# Side-chain swaps in a minibinder against YceK

A phenylalanine stands out from a helix of YceK, a Lactobacillaceae protein, offering a binder an aromatic surface with leucines, a serine and a proline nearby.

Target sequence: MDIKQSPVSATDEFKRRIFFALSEPGRYKIVRMLYRVGHEMGCSELNRHVEIDKSTMSYHLRTLREIGLVTTRTQGREKFVQLNVDRINAVLPGLLASL

Starting 79-residue minibinder: MSEFEDIRELLKLFKKFIKSWSDEKFLKYGYPILKGAYEQILKSIEKSKELSEEEKKELRELAEDFIREVKERRKEILA

Modelled complex:
């Protein structure tokens, strides 16, 4: 008899990562901005809207990417950042809408 | 938005999720998650160079209200 693995433990881990990310006000601001804009943003544009120095911004974006909250792509010398809206909504419906 | 408003809105956001877990999942996942969030938010308040002491006092009170509500739910489940 196979014991079904609960899908909850992977989902609950991602929930934990989301709350961890948002508990830092700088990362909260980044996620809120990306959600309200509703499309990817260039890192230069994002940095201008979120008044955080460049090294702190880079560190936060790396954290958000490693957790799975954003994806990045490079075009030329510019990096673009997009919030993984569908993935977040799948585990915490209503969270992003509250931003 | 000011740092004060950001932290206040963050606490309001997290407060909305206190009851989003089932009882079992709250004890196992929700409580440690929200307690950890509270601790990180307190560190941000105390480290801030932009918040006035009055703003820090007000945010500490909001953070304490938040953690009190988290602990009350835990007590209700365990009662």
């Amino acid at each position: 008899m196979d014991i079904k693995q609960s899908p909850v433990s992977a989902t609950d881990e991602f929930k934990r990562r989301i709350f961890f990310a948002l508990s830092e006000p700088g990362r909260y601001k980044i996620v809120r901005m990306l959600y309200r804009v509703g499309h990817e943003m260039g890192c230069s544009e994002l940095n201008r809207h979120v008044e955080i120095d460049k090294s702190t911004m880079s560190y936060h974006l790396r954290t958000l990417r490693e957790i799975g909250l954003v994806t990045t792509r490079t075009q030329g010398r510019e990096k673009f950042v997009q919030l993984n809206v569908d993935r977040i909504n799948a585990v915490l419906p209503g969270l992003l809408a509250s931003l | 938005m000011s740092e004060f408003e950001d932290i206040r809105e963050l606490l309001k956001l997290f407060k909305k999720f206190i009851k989003s877990w089932s009882d079992e999942k709250f004890l196992k996942y929700g409580y440690p998650i929200l307690k950890g969030a509270y601790e990180q938010i307190l560190k941000s308040i105390e480290k801030s160079k932009e918040l006035s002491e009055e703003e820090k006092k007000e945010l500490r009170e909001l953070a304490e209200d938040f953690i009190r509500e988290v602990k009350e739910r835990r007590k209700e489940i365990l009662a």

All structures and binding outcomes here are computer predictions, not measurements. The binder meets the target mainly through its first and second helices. Each mutant is made from, and compared with, the best design so far, called the template.

## Phe14→Asn

What happens when the binder's first helix takes Phe14→Asn?

The mutant ranks far worse. Phe14 rests against the target's Phe19, Leu22 and Ser23, whereas with asparagine the binder cannot be placed reliably. A small polar amide is probably a poor match for this largely nonpolar patch.

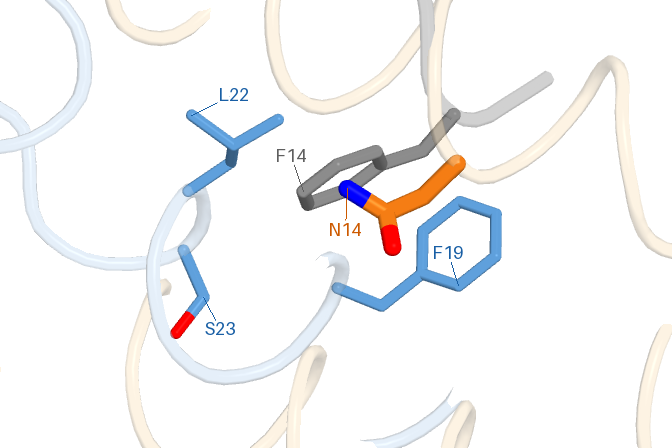
Phe14→Asn, with the old side chain gray, the new one orange and the target's Phe19, Leu22 and Ser23 blue. Dashes in these pictures mark polar contacts in a single prediction; the text goes by what most predictions agree on, which may be fewer bonds.

## Phe14→Ala

How does Phe14→Ala fare?

Predicted affinity is far lower, and again no trustworthy binding arrangement emerges. Alanine is nonpolar but tiny, which suggests that covering the target's Phe19 and Leu22 also takes bulk. Phe14 stays.

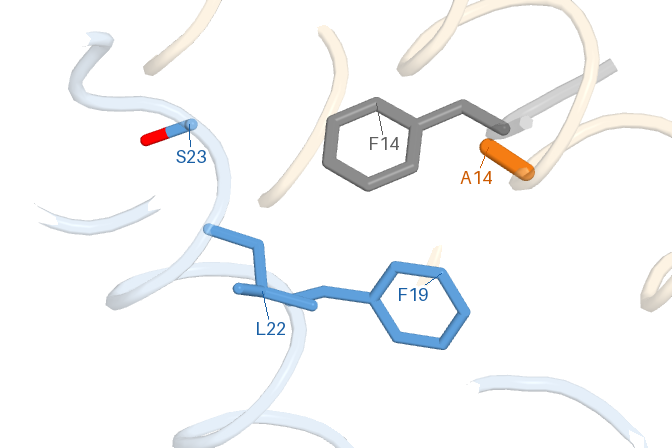
Phe14→Ala beside the target's Phe19, Leu22 and Ser23.

## Ile7→Asn

What does Ile7→Asn do, earlier in the same helix?

It is expected to hurt greatly and is dropped. Ile7 lies against the target's Pro25, which asparagine only grazes, and the binder's Ser44 loses that proline too. The proline's hydrocarbon ring seems to need a nonpolar partner here.

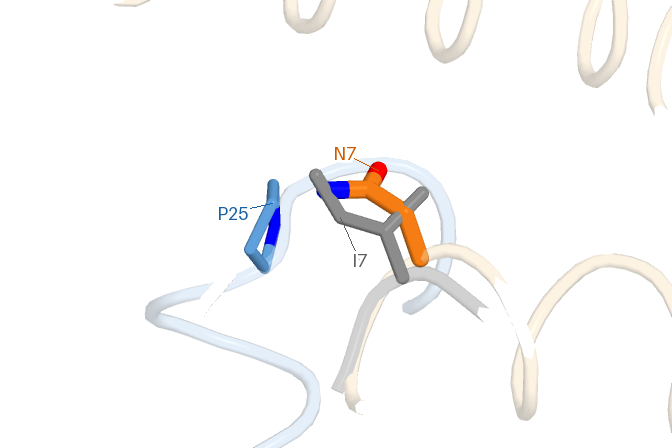
Ile7→Asn near the target's Pro25.

## Gln40→Asn + Lys75→Arg

What comes of pairing Gln40→Asn + Lys75→Arg?

The mutant ranks better and becomes the template. In the second helix, Gln40 touches the target's Phe20 and Ser23; the shorter asparagine gives up Phe20 but hydrogen-bonds to Ser23. Position 75, in the third helix, has no lasting target contact with either side chain. The new bond is a plausible cause, though neither swap is tested alone.

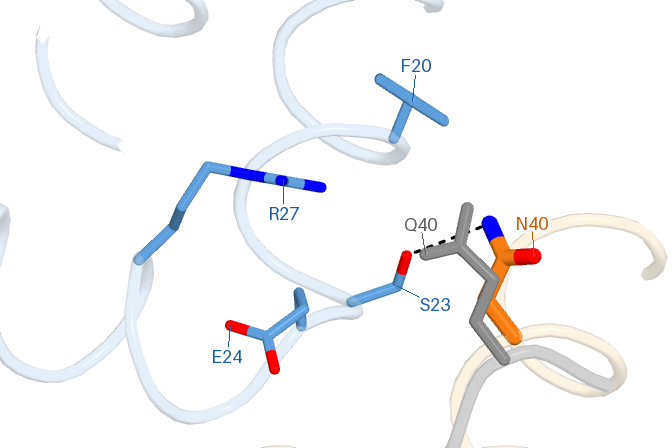
Gln40→Asn with the target's Phe20, Ser23, Glu24 and Arg27.

## Ser44→Asn

And Ser44→Asn, a turn further along the second helix?

Predicted affinity is higher, so the swap is kept. Serine meets only the target's Pro25. Asparagine retains that contact, reaches Glu24 and hydrogen-bonds to the backbone of Ser23, its longer side chain apparently spanning a gap that serine cannot.

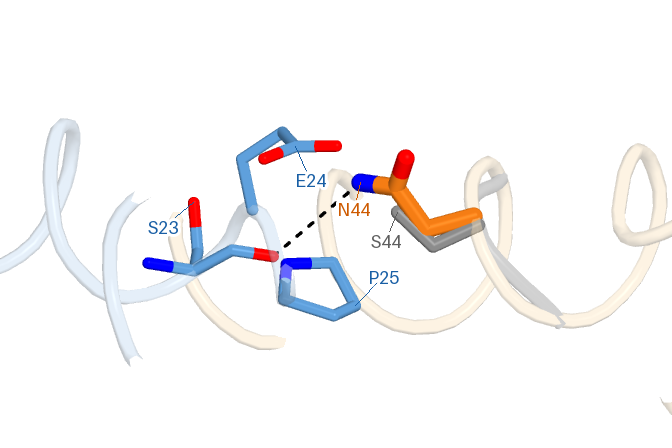
Ser44→Asn alongside the target's Ser23, Glu24 and Pro25.

## Ile41→Val

How does the second helix respond to Ile41→Val?

This swap is expected to help and joins the template. Isoleucine and the smaller valine both sit against the target's Ser23. Elsewhere, the binder's Glu3 gains the target's Pro25, while its Leu10 loses the target's Leu22 and Ser23. These shifts do not clearly explain the gain.

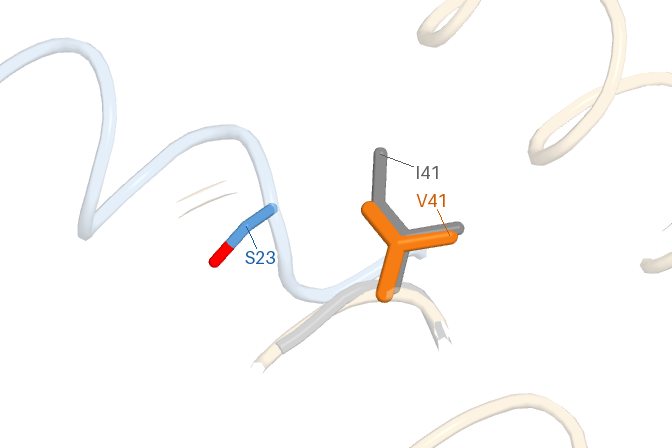
Ile41→Val next to the target's Ser23.

## Asp6→Phe + Leu10→Ile

What follows from Asp6→Phe + Leu10→Ile, both in the first helix?

The pair ranks far worse and is set aside. Asp6 touches the target's Tyr28 and forms salt bridges with Lys29 and Arg32; phenylalanine instead lies across Ser23, Glu24, Pro25 and Tyr28. Ile10 keeps leucine's contact with the target's Tyr28 and adds Leu22. Meanwhile the binder's Glu3 and Ile7 lose Pro25, and its Met1 loses Arg32. The new ring may displace its neighbors, but this mutant alone cannot separate the swaps.

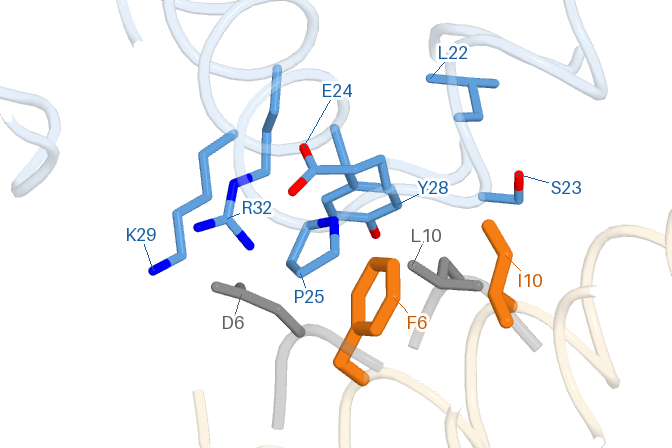
Asp6→Phe + Leu10→Ile among target residues including Leu22, Pro25, Tyr28, Lys29 and Arg32.

## Leu10→Ile

What does Leu10→Ile do by itself?

Predicted affinity is higher, and the swap is carried forward. Where leucine touches only the target's Tyr28, isoleucine also meets Leu22, Ser23 and Pro25. Branching closer to the backbone seems to fit this surface, even though the binder's Lys25 loses a salt bridge to the target's Asp12 and its Asn40 loses the hydrogen bond to Ser23. This points to Phe6 as the previous mutant's liability.

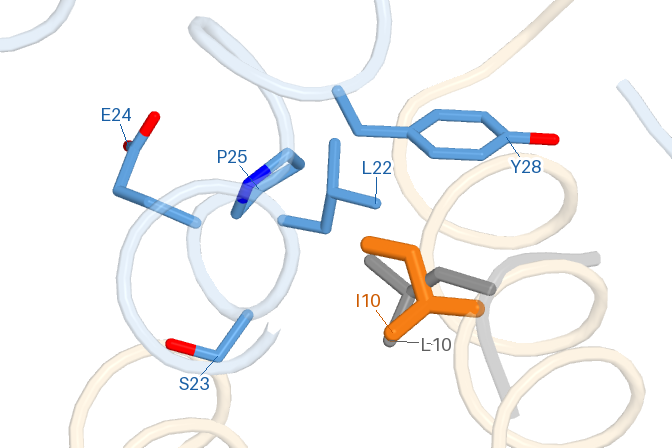
Leu10→Ile with the target's Leu22, Ser23, Glu24, Pro25 and Tyr28.

## Asn44→Pro

Where does Asn44→Pro leave the design?

It ranks far worse, so Asn44 remains. Asparagine bonds to the backbone of the target's Ser23 and touches Glu24 and Pro25; the proline mutant has no dependable modelled position. Proline cannot donate that hydrogen bond and may also distort the second helix.

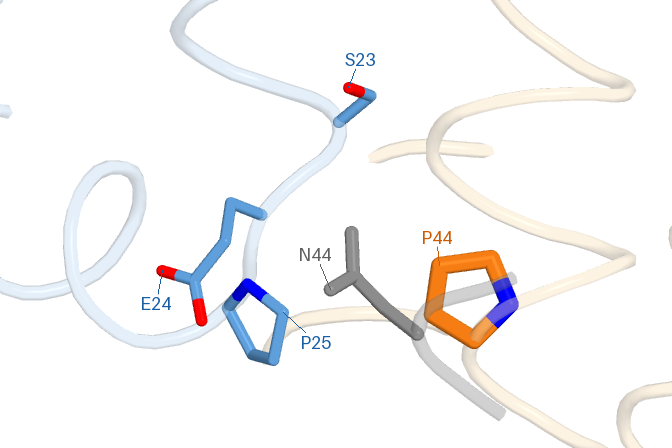
Asn44→Pro laid onto the earlier design's pose, by the target's Ser23, Glu24 and Pro25.

## Phe14→Leu + Ile33→Val

What is the effect of Phe14→Leu + Ile33→Val?

Together they are expected to hurt badly, and neither is kept. Leu14 still reaches the target's Phe19 but no longer Leu22 or Ser23. Val33, in the second helix, preserves isoleucine's contacts with the target's Arg16 and Phe19. The binder's Ile10 loses Leu22 and its Trp21 loses Asp12 and Lys15, while gains elsewhere, including restored polar links from its Lys25 and Asn40, apparently fail to compensate. Reduced coverage at position 14 would fit the earlier mutants, but Val33 may contribute.

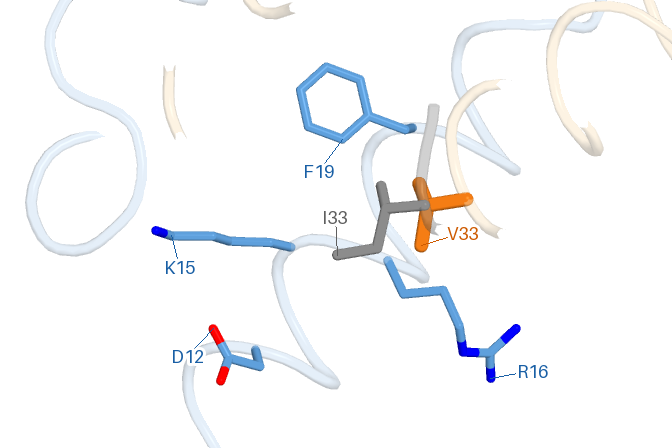
Ile33→Val near the target's Asp12, Lys15, Arg16 and Phe19.

## Val41→Asn

How does Val41→Asn compare with the template?

Predicted affinity is lower, and valine stays. Asparagine keeps the contact with the target's Ser23 and adds a hydrogen bond to it. That bond may not repay the cost of stripping water from an amide.

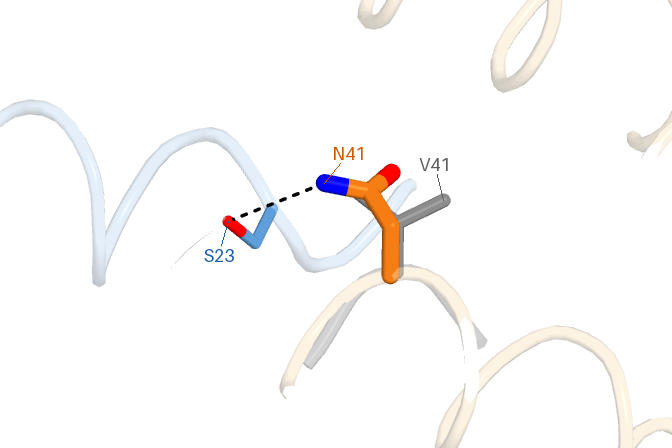
Val41→Asn beside the target's Ser23.

## Glu3→Lys + Phe14→Trp

What about Glu3→Lys + Phe14→Trp in the first helix?

This mutant ranks far worse and is discarded. Lys3 only brushes the target's Pro25, on which Glu3 rests. Trp14 keeps the target's Phe19 and Ser23 but misses Leu22. The binder's Asp6 gains Pro25, while its Val41 loses Ser23 and its Asn44 loses Glu24 and Pro25. The larger ring may push the second helix away, although the charge reversal could also matter.

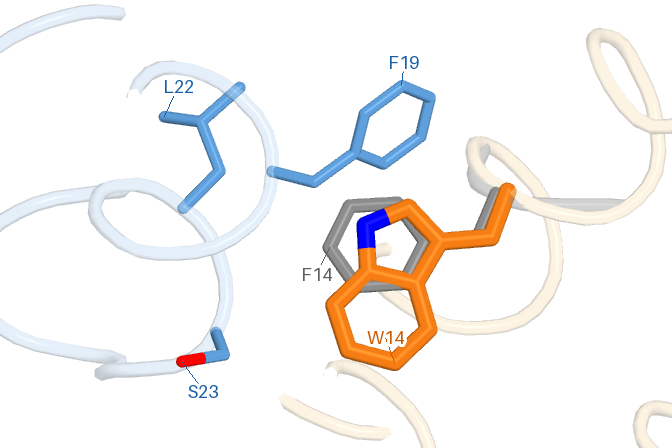
Phe14→Trp with the target's Phe19, Leu22 and Ser23.

## Asp6→Met

How does Asp6→Met turn out?

Predicted affinity is about the same, and the template is unchanged. Methionine trades the salt bridges with the target's Lys29 and Arg32 for packing against Pro25 and Lys29, and still touches Tyr28. The binder's Met1 loses Arg32. The salt bridges therefore look replaceable, and a flexible chain may fit where a rigid ring does not.

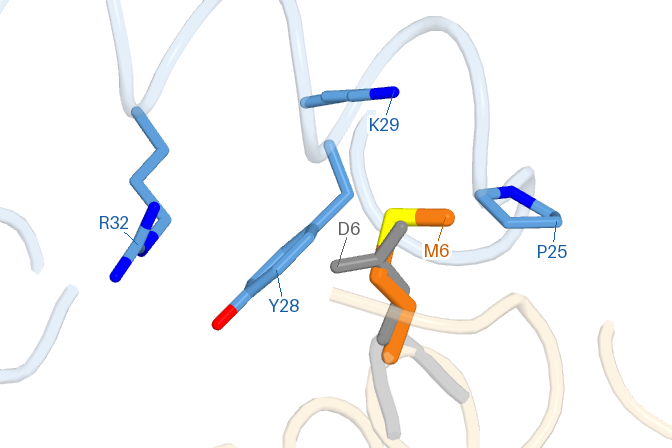
Asp6→Met amid the target's Pro25, Tyr28, Lys29 and Arg32.

## Val41→Thr

What does Val41→Thr bring?

The mutant ranks about level with the template, which keeps valine. Threonine makes only faint contact with the target's Ser23, where valine sits snugly. Their similar shapes suggest that a small branched side chain matters more here than that contact.

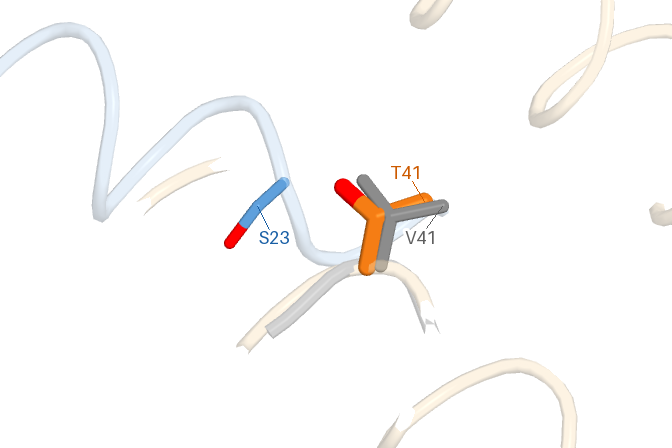
Val41→Thr near the target's Ser23.

## Ile33→Gln

What happens with Ile33→Gln?

Predicted affinity is much lower, so isoleucine is retained. Glutamine keeps the target's Arg16 and hydrogen-bonds to the backbone of Asp12, but leaves Phe19. The binder's Trp21 also loses Asp12 and Lys15, and its Ile10 loses Leu22. A polar bond seems a poor exchange for nonpolar cover on Phe19.

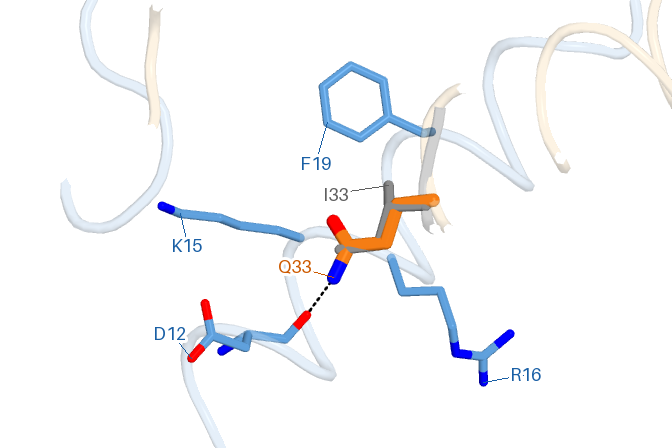
Ile33→Gln alongside the target's Asp12, Lys15, Arg16 and Phe19.

## Phe17→Gln

How does the first helix take Phe17→Gln?

It is expected to make little difference and is not adopted. Phe17 touches the target's Phe19, Leu92 and Leu95, and glutamine keeps all but Leu92. New contacts from the binder's Leu13 and Ala37, to the target's Leu99 and Phe19 respectively, may offset the loss.

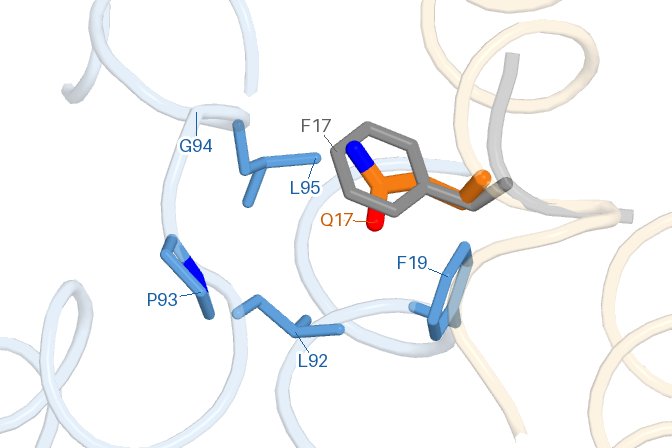
Phe17→Gln with the target's Phe19, Leu92, Pro93, Gly94 and Leu95.

## Leu34→Tyr

What results from Leu34→Tyr in the second helix?

The mutant ranks far worse, and leucine stays. Either side chain touches the target's Phe19, but the binder's Glu3, Asp6 and Ile10 lose the target's Pro25, Tyr28 and Leu22, respectively. Hydrogen bonds appear from the binder's Lys16 to Ser98 and its Asn40 to Ser23. The bulkier tyrosine may shift how the first helix sits.

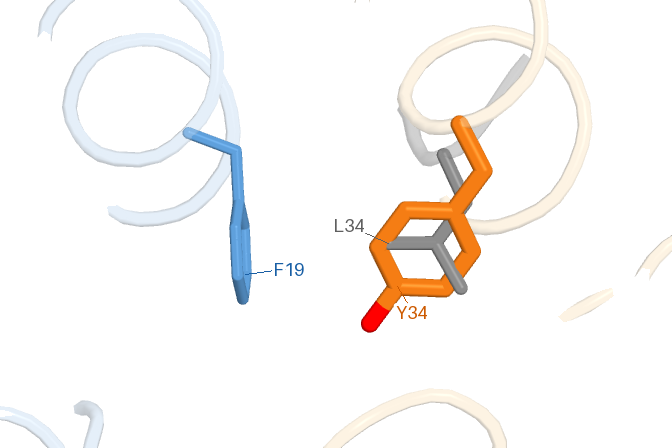
Leu34→Tyr beside the target's Phe19.

## The resulting design

The best design carries Leu10→Ile + Gln40→Asn + Ile41→Val + Ser44→Asn + Lys75→Arg. It ranks far better than the start, and its interface is predicted with confidence.

Its sequence: MSEFEDIREILKLFKKFIKSWSDEKFLKYGYPILKGAYENVLKNIEKSKELSEEEKKELRELAEDFIREVKERRREILA

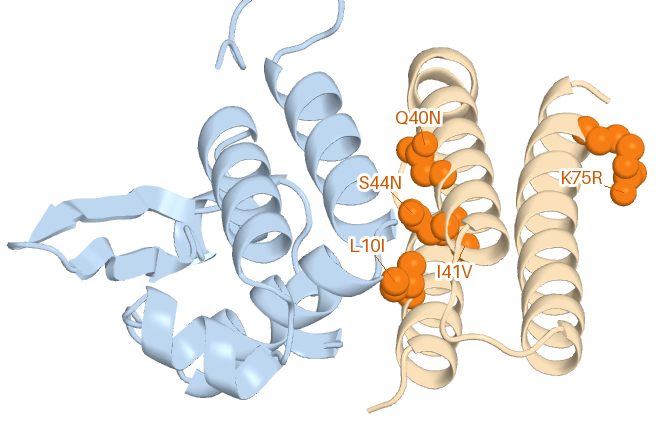
The whole final complex, with the target pale blue, the binder pale orange and side chains that differ from the start as orange spheres.

## What does YceK want from a binder?

The predictions favor closely fitted nonpolar side chains over the target's Phe19, Leu22 and Pro25. On the binder, that means phenylalanine at 14, isoleucine at 7, 10 and 33, and leucine at 34. Beside the target's Ser23, they favor a small branched residue at binder position 41 and an asparagine at 44 that bonds to the target's backbone. Asn40 and Arg75 are supported only as a pair.

Binder positions 6 and 17 allow more freedom, accepting methionine and glutamine respectively. The predictions argue against shrinking Phe14, placing amides at 7, 33 or 41, adding aromatic bulk at 6 or 34, and putting proline at 44. An added hydrogen bond is no guarantee of higher predicted affinity, especially when nonpolar packing is lost along the way.